# Shaping a minibinder against a flavodoxin-like protein

The target is a flavodoxin-like domain-containing protein. Its binding site combines a helix bearing nonpolar and charged side chains, neighboring strands, and loops that include adjacent tryptophans.

Target sequence: MKKVLIAFFSHEGEAYVGGKIVKLKIGNTRVAAQMVHGLTGGDVFRIETEKPYPDDHMETVELAKSEQNAKARPVLKADALKMDAYDTVILGYPNWWGTCPMAVFTFLEGHDFFGKTILPLCTHEGSGMGRSEADIQAACPGAKVEKGLAVTGGRVAQAENDIRKWLERYGF

Starting minibinder, 81 residues: NLSLEEKKKILREKAKIFLEQAKKADNGEIKDDEVDYDLGLELAKLAMFIIANIKDEKERKEFEKIQEKLFKILFGKHFGH

The predicted pose of the binder on its target:
């Protein structure tokens, strides 16, 4: 049996929470990925850009918008992933301007997902999945992108039961 | 270089425009891509600057309410973490 990969992107810095910009110690997407790890035993992989996003919330939001408008593919830190080891990828990401952060598309385009199942797990503060599931499918021809789960980031600590029920649909 | 009073006037006027665009998008009267989010981000930065420079509590609360509406649209709906 092939392993489960839990690949996630999470910005850890200033975030909009409860009507205020505050500093997060741990990004909400990372919390969700850790819950998936506890439930599945999958290998955890953090998608990291070579150039870190700014700590400042406004700068990050503006850079993210600029990247999306330009269809940028931010350069990632080198990795040694062997995708052949995995038949299922749980992909964790925040909703940035209606879809995945552009760094996630760098990751998706840099690896072979043919014949694999992708389970999208999106953190958000009100927008849900946006168009991210369709965008992931377009980036990964030959993969089966399943219906994902949208988790409200401000409530991520209470999301474990929802995550468990979602994963049970897929045999985890 | 604009004075603080000129900045207040701009924020009051342009926030009404942006907030109305956002309301129309929520109602389905216009598409989301017709909302000028670049303006919204500029206004959010302007609000933060104004609030940091106002001493009068009543006036500061006026601009804090404007900022709260801008943040909810810009960050509550469109940017996860």
């Amino acid at each position: 049996m092939k392993k489960v990969l839990i690949a996630f992107f999470s910005h850890e810095g200033e975030a909009y929470v409860g009507g205020k910009i505050v500093k997060l110690k741990i990004g909400n997407t990372r919390v969700a990925a850790q819950m998936v790890h506890g439930l599945t035993g999958g290998d955890v992989f953090r998608i990291e850009t070579e150039k870190p996003y700014p700590d400042d919330h406004m700068e990050t939001v503006e850079l993210a918008k600029s990247e999306q408008n330009a269809k940028a593919r931010p350069v990632l830190k080198a990795d040694a992933l062997k995708m052949d080891a995995y038949d299922t990828v749980i992909l964790g990401y925040p909703n940035w301007w209606g879809t995945c952060p552009m760094a996630v598309f760098t990751f998706l385009e840099g690896h072979d997902f043919f014949g694999k199942t992708i389970l999208p797990l999106c953190t958000h503060e009100g927008s849900g999945m946006g168009r991210s599931e369709a965008d992931i499918q377009a980036a990964c021809p030959g993969a089966k992108v399943e219906k994902g789960l949208a988790v409200t980031g401000g409530r991520v600590a209470q999301a474990e039961n929802d995550i468990r029920k979602w994963l049970e649909r897929y045999g985890f | 270089n604009l004075s603080l009073e000129e900045k207040k006037k701009i924020l009051r006027e342009k926030a009404k425009i942006f907030l109305e665009q956002a309301k129309k998008a929520d109602n389905g009267e216009i598409k989301d891509d017709e909302v000028d989010y670049d303006l919204g981000l500029e206004l959010a930065k302007l609000a933060m600057f104004i609030i940091a420079n106002i001493k009068d509590e009543k006036e500061r609360k006026e601009f804090e309410k404007i900022q709260e509406k801008l943040f909810k649209i810009l960050f509550g709906k469109h940017f996860g973490h």

The binder meets this site with its second helix (including positions 37, 41 and 45), its third helix (including 71 to 78) and a short tail (79 to 81). All structures and binding outcomes here are computed predictions, not measurements. Each variant is made from, and compared with, the best design so far, called the incumbent.

## H81D

Would H81D be a gain or a loss for binding?

Result: Neither one; predicted binding is about the same. At the binder's tip, His81 rests against target Ala15 and makes a backbone hydrogen bond with Asn28. Aspartate instead touches target Pro94 and hydrogen-bonds to Ser10, His11, Asn28 and Thr29, while binder Lys77 loses its bond to target Ser127. These changes may offset each other. The starting design remains the incumbent.

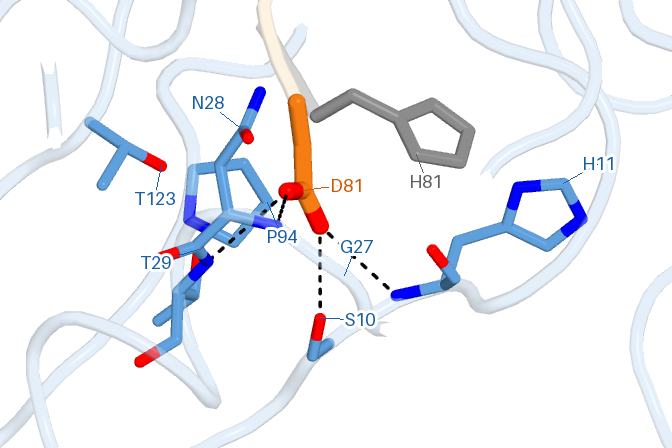
H81D, with the old side chain in gray, the new one in orange, and target residues including Ser10, Asn28 and Thr29 in blue. In every panel, a dashed line is a polar contact in that particular model; the text counts only contacts that most of the models share.

## G76V

If I may ask, does G76V reduce how well the binder holds onto the target?

Result: No, the predicted hold becomes firmer. Gly76, in the third helix, offers a backbone hydrogen bond to target Gly126. Valine trades this for contact with target Tyr16, and covering that aromatic ring with a nonpolar side chain plausibly helps, although contacts also shift elsewhere. G76V is carried forward.

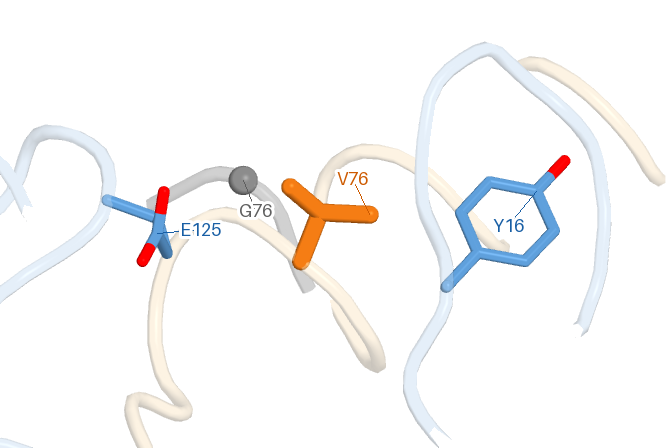
G76V beside target Tyr16 and Glu125.

## L74I/H81D

Is L74I/H81D expected to enhance affinity or reduce it?

Result: Expected to reduce it. Third-helix Leu74 only grazes target Val61 and Trp97, whereas isoleucine settles against Trp97. Asp81 leaves the histidine's contacts with target Ala15 and Leu24 and bonds around Ser10 and Thr29. Binder Asp38 and Phe75 lose hydrogen bonds to target Asn69 and His57, respectively. These mixed changes reveal no clear cause, and the incumbent stays.

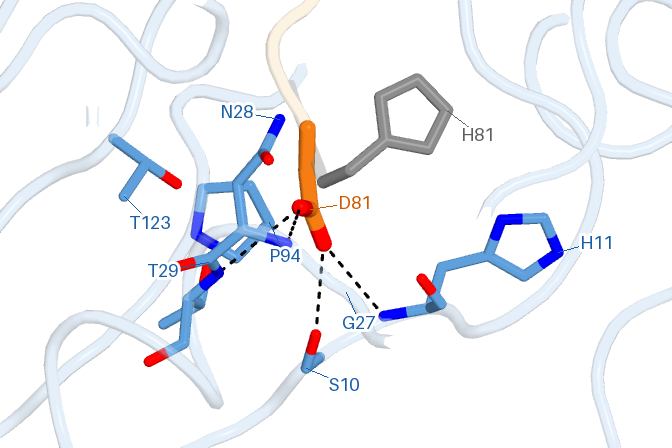
H81D from L74I/H81D, near target Ser10, Thr29 and Pro94.

## L41V

Any binding penalty from L41V?

Result: Yes, a large predicted penalty. Leu41 reaches from the second helix to target Lys65 and Trp97. With valine, the binder has no reliable modeled placement. Valine is also nonpolar but a carbon shorter, which suggests that reach matters here. Leucine stays.

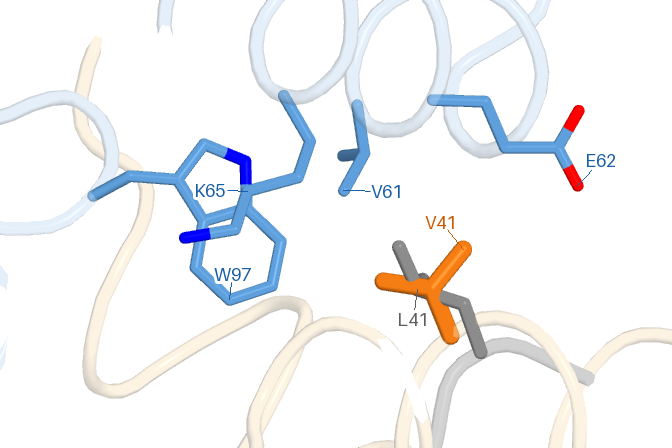
L41V with target Val61, Glu62, Lys65 and Trp97.

## Y37F/H81D

Does Y37F/H81D leave affinity unchanged?

Result: No, predicted affinity increases greatly. Second-helix position 37 sheds its hydroxyl but keeps a ring against target Trp97. Asp81 retains the histidine's contact with target Ala15 while exchanging bonds to Ser10 and His11 for a hydrogen bond to Trp96 and backbone bonds to Thr29 and Thr123. The less polar ring and the reseated tail may both contribute, but neither is tested alone on this incumbent. Both are carried forward.

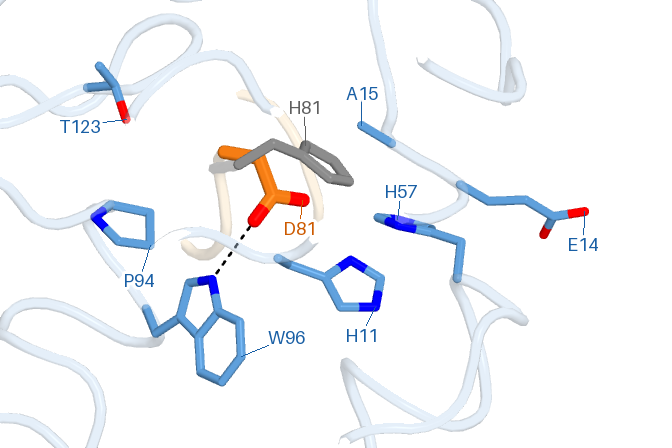
H81D from Y37F/H81D, near target Ala15, Trp96 and Thr123.

## L41E/K72R

Would L41E/K72R be a gain or a loss for binding?

Result: A large predicted loss. In the incumbent, Leu41 lies against target Val61 and Trp97, and third-helix Lys72 just brushes target Tyr16. The variant cannot be placed with confidence. Burying a carboxylate against nonpolar groups is a likely cost, though the arginine's share is unknown. Neither replacement is kept.

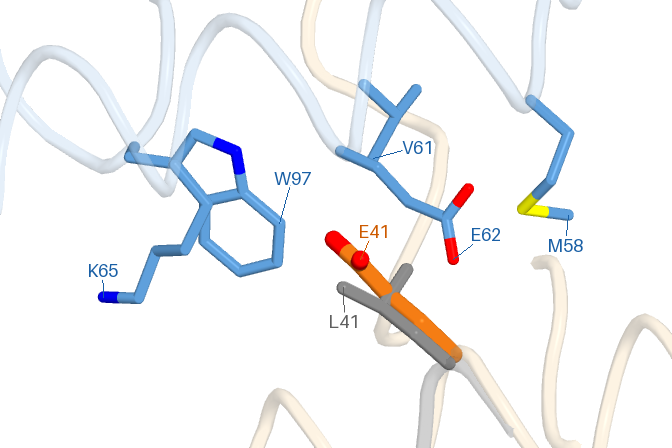
L41E, with the variant overlaid on the earlier design's pose, near target Val61, Glu62 and Trp97.

## L41I

May I ask whether L41I loosens the binder's hold?

Result: No, the modeled hold is firmer. Isoleucine keeps leucine's contacts with target Val61 and Trp97 and adds Glu62, while binder Phe79 gains contact with target Thr60. The two side chains are the same size, so isoleucine's different branching probably fits the target helix better. L41I joins the incumbent.

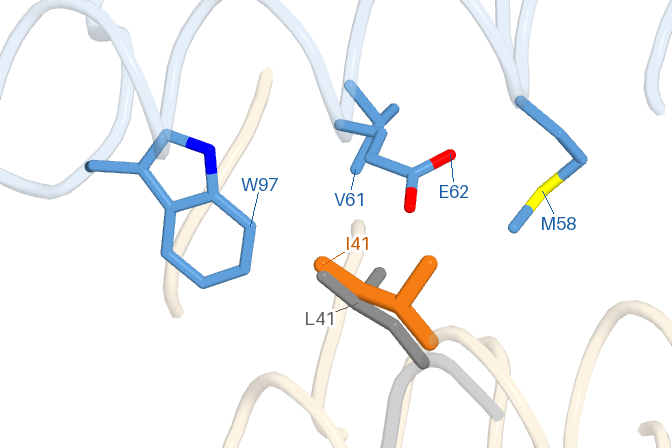
L41I among target Met58, Val61, Glu62 and Trp97.

## F75M

Is F75M expected to be affinity-enhancing or affinity-reducing?

Result: Expected to be strongly reducing. Phe75, in the third helix, nestles among target Tyr16, His57, Met58 and Val61. The methionine variant yields no trustworthy bound arrangement. A flexible chain, though nonpolar, apparently cannot stand in for the broad, flat ring. Phenylalanine stays.

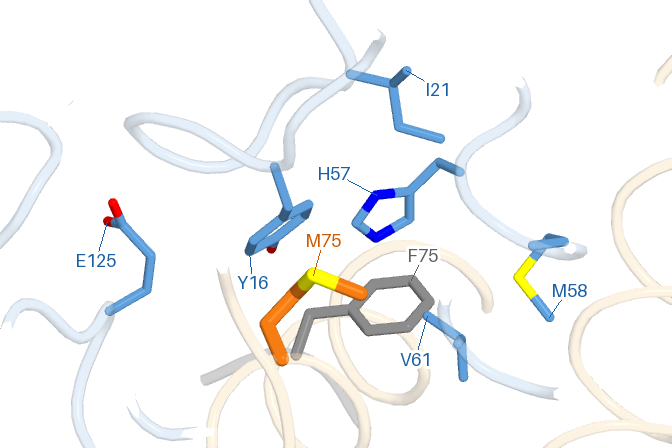
F75M with target Tyr16, His57, Met58 and Val61.

## M48W/D81Y

Any binding penalty from M48W/D81Y?

Result: Yes, a heavy computed penalty. Second-helix Met48 touches target Ile21 and Met58, but tryptophan keeps only Ile21. Tyr81 gains contacts with target Tyr16, His57 and Glu125 while giving up the aspartate's bonds to Trp96 and Thr123. Binder Ile41 also parts from target Val61, so the added bulk may unsettle the wider fit. The incumbent stands.

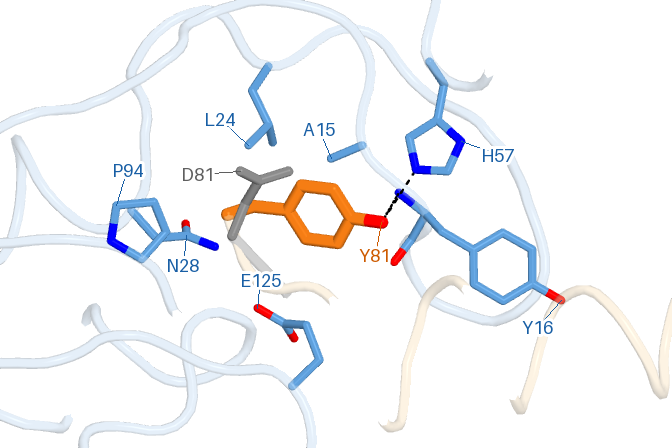
D81Y near target Ala15, Tyr16, His57 and Glu125.

## M48V/F75H

Does M48V/F75H leave affinity intact?

Result: No, predicted affinity drops sharply. Unlike methionine, Val48 makes no lasting contact with the target. His75 stays against target Tyr16 and hydrogen-bonds to His57, but loses Met58 and Val61. The new bond seems a poor exchange for nonpolar packing lost at both positions. Neither replacement is retained.

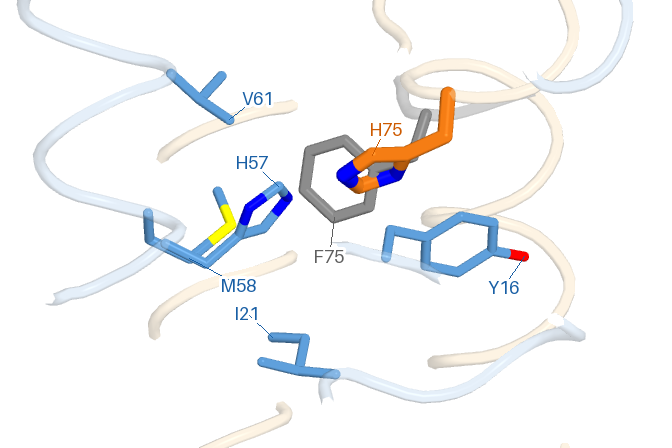
F75H among target Tyr16, His57, Met58 and Val61.

## D81Q

Would D81Q be a gain or a loss for binding?

Result: A large modeled loss. Glutamine abandons the aspartate's bonds to target Trp96 and Thr123, and the tail bonds to Ser10, His11 and Glu14 instead. Binder Ile41, Lys45 and Met48 each lose some packing too. A short carboxylate may seat the tail in a way that suits the rest of this interface. Asp81 stays.

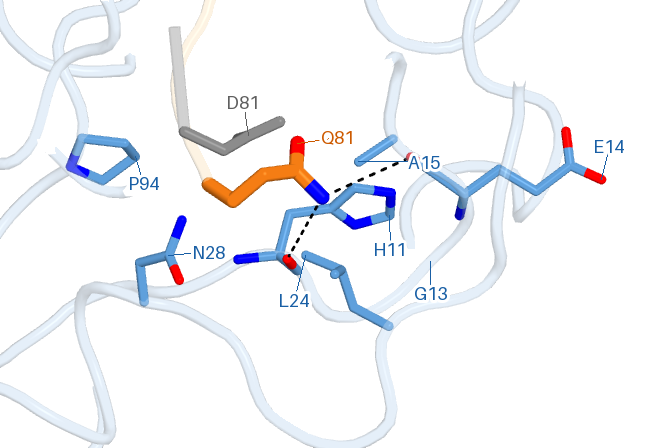
D81Q near target His11, Glu14, Ala15 and Leu24.

## I41L/D81E

If you don't mind my asking, does I41L/D81E reduce the binder's hold?

Result: Yes, the predicted hold is much reduced. Leu41 touches target Lys65 and Trp97 but loses Val61 and Glu62. Glu81 preserves the charge and the backbone bond to target Thr123, yet misses Trp96. Undoing a favorable replacement and lengthening the acid could both matter. The incumbent is unchanged.

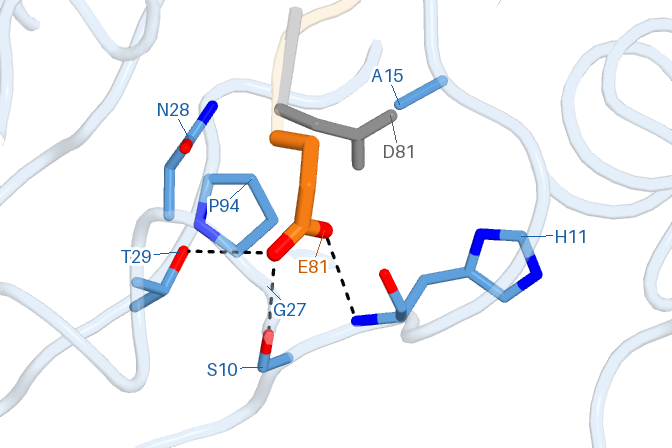
D81E with target Ala15, Gly27 and Thr29.

## I41A

Is I41A expected to enhance affinity or reduce it?

Result: Expected to reduce it greatly. Ile41 spans target Val61, Glu62 and Trp97, and with alanine the binder's position becomes uncertain. A lone methyl group presumably leaves that space unfilled, echoing the valine result. Isoleucine stays.

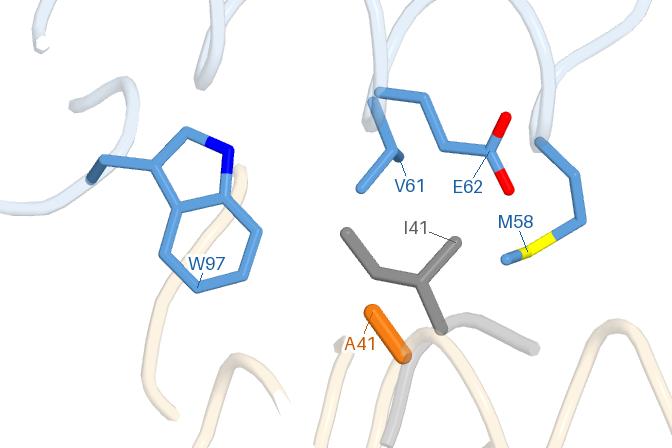
I41A facing target Val61, Glu62 and Trp97.

## K77E

Any binding penalty from K77E?

Result: None; it is a predicted bonus. Whether lysine or glutamate, this third-helix residue only skims target Ser127, so the contacts do not explain the gain. A longer-range effect of reversing the charge is one possibility. K77E is carried forward.

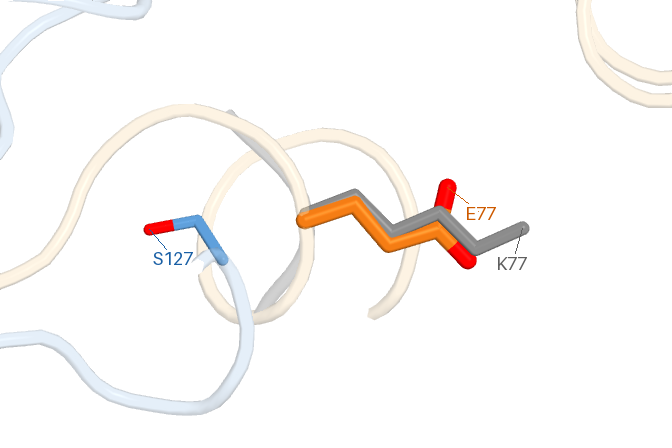
K77E beside target Ser127.

## I41E/E77Q

Does I41E/E77Q leave affinity intact?

Result: No, computed affinity falls steeply. The incumbent's Ile41 fits against target Val61, Glu62, Lys65 and Trp97, while binder Glu77 sits at the fringe. No dependable complex emerges for the variant. Charge at position 41 is again a suspect, but again it comes with another replacement. Neither is kept.

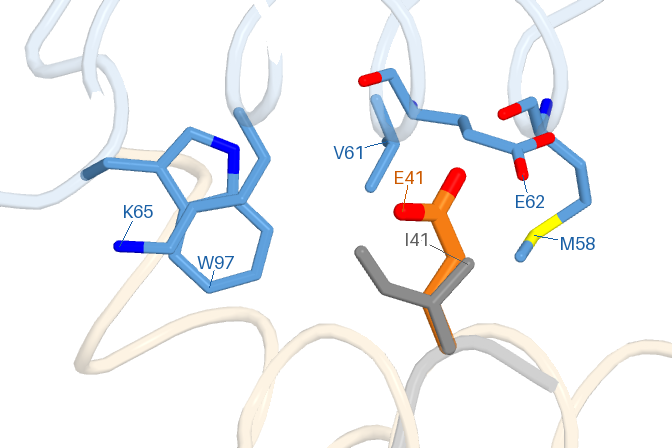
I41E, with the variant overlaid on the earlier design's pose, near target Val61, Lys65 and Trp97.

## F37E

Would F37E be a gain or a loss for binding?

Result: A predicted loss. Glutamate still touches target Trp97 and adds a salt bridge to Lys65, while binder Met48 and Phe79 lose contact with target Ile21 and Thr60, respectively. The ion pair seemingly cannot make up for removing a ring from the tryptophan. Phe37 stays.

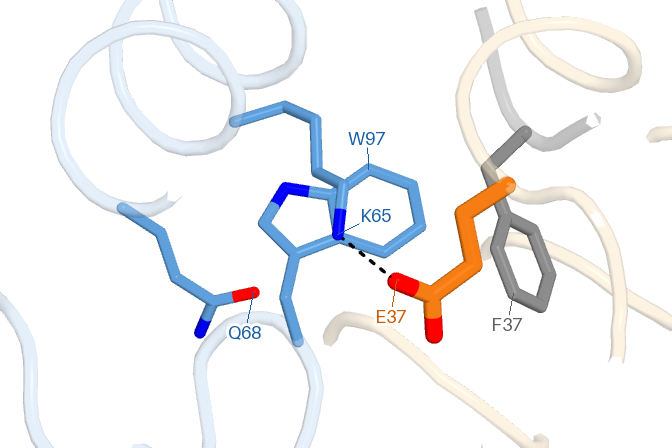
F37E with target Lys65, Gln68 and Trp97.

## F37Q

Might I ask whether F37Q weakens the binder's hold?

Result: Yes, the modeled hold is far weaker. Glutamine keeps contact with target Trp97 and hydrogen-bonds to Lys65. It offers neither phenylalanine's ring nor glutamate's salt bridge, which may explain the larger setback. The incumbent stands.

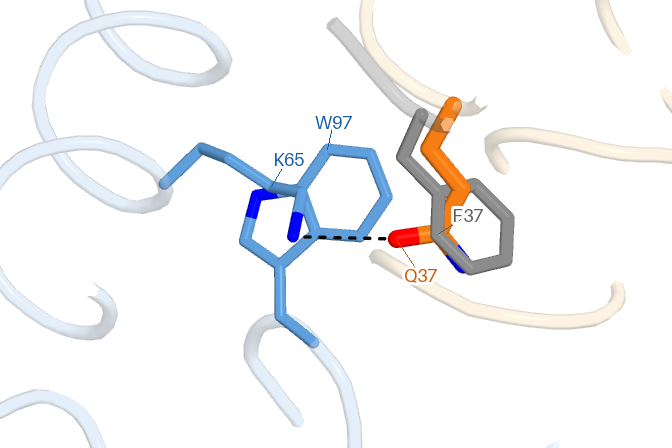
F37Q beside target Lys65 and Trp97.

## The best design: Y37F/L41I/G76V/K77E/H81D

The last incumbent is the best overall. It is predicted to bind far better than the start, with a confidently modeled interface.

Final sequence: NLSLEEKKKILREKAKIFLEQAKKADNGEIKDDEVDFDLGIELAKLAMFIIANIKDEKERKEFEKIQEKLFKILFVEHFGD

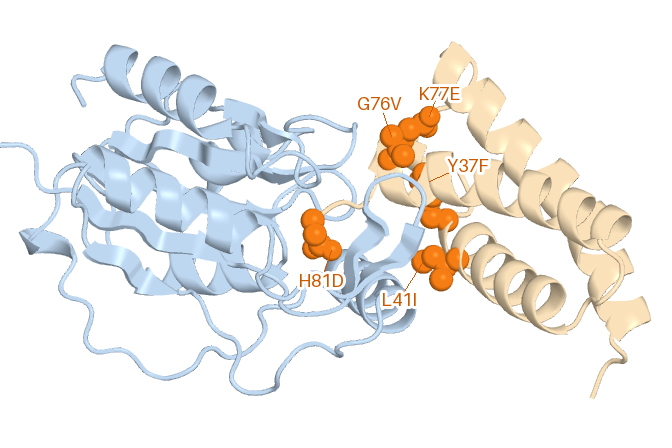
The final complex, with the target in pale blue, the binder in pale orange, and side chains that differ from the start as orange spheres.

## What this target wants from a binder

The predictions favor well-fitted nonpolar side chains around target Trp97, Val61, Met58 and Tyr16. On the binder, that means phenylalanine at 37 and 75, isoleucine ahead of leucine at 41, and valine over glycine at 76. Binder Met48, His78 and Phe79 add packing, and Lys45 forms a salt bridge with target Glu62, though none of these is tested alone.

At the binder's edges, the predictions favor glutamate over lysine at 77, and aspartate at 81 when it can bond to target Trp96.

They disfavor small side chains at binder position 41, polar replacements for the ring at 37, methionine at 75 and glutamine at 81. Glutamate at 41, histidine at 75, resizing 48 and other longer residues at 81 also fare poorly, though only paired replacements test them. Across these models, a new hydrogen bond or salt bridge seldom repays lost nonpolar fit.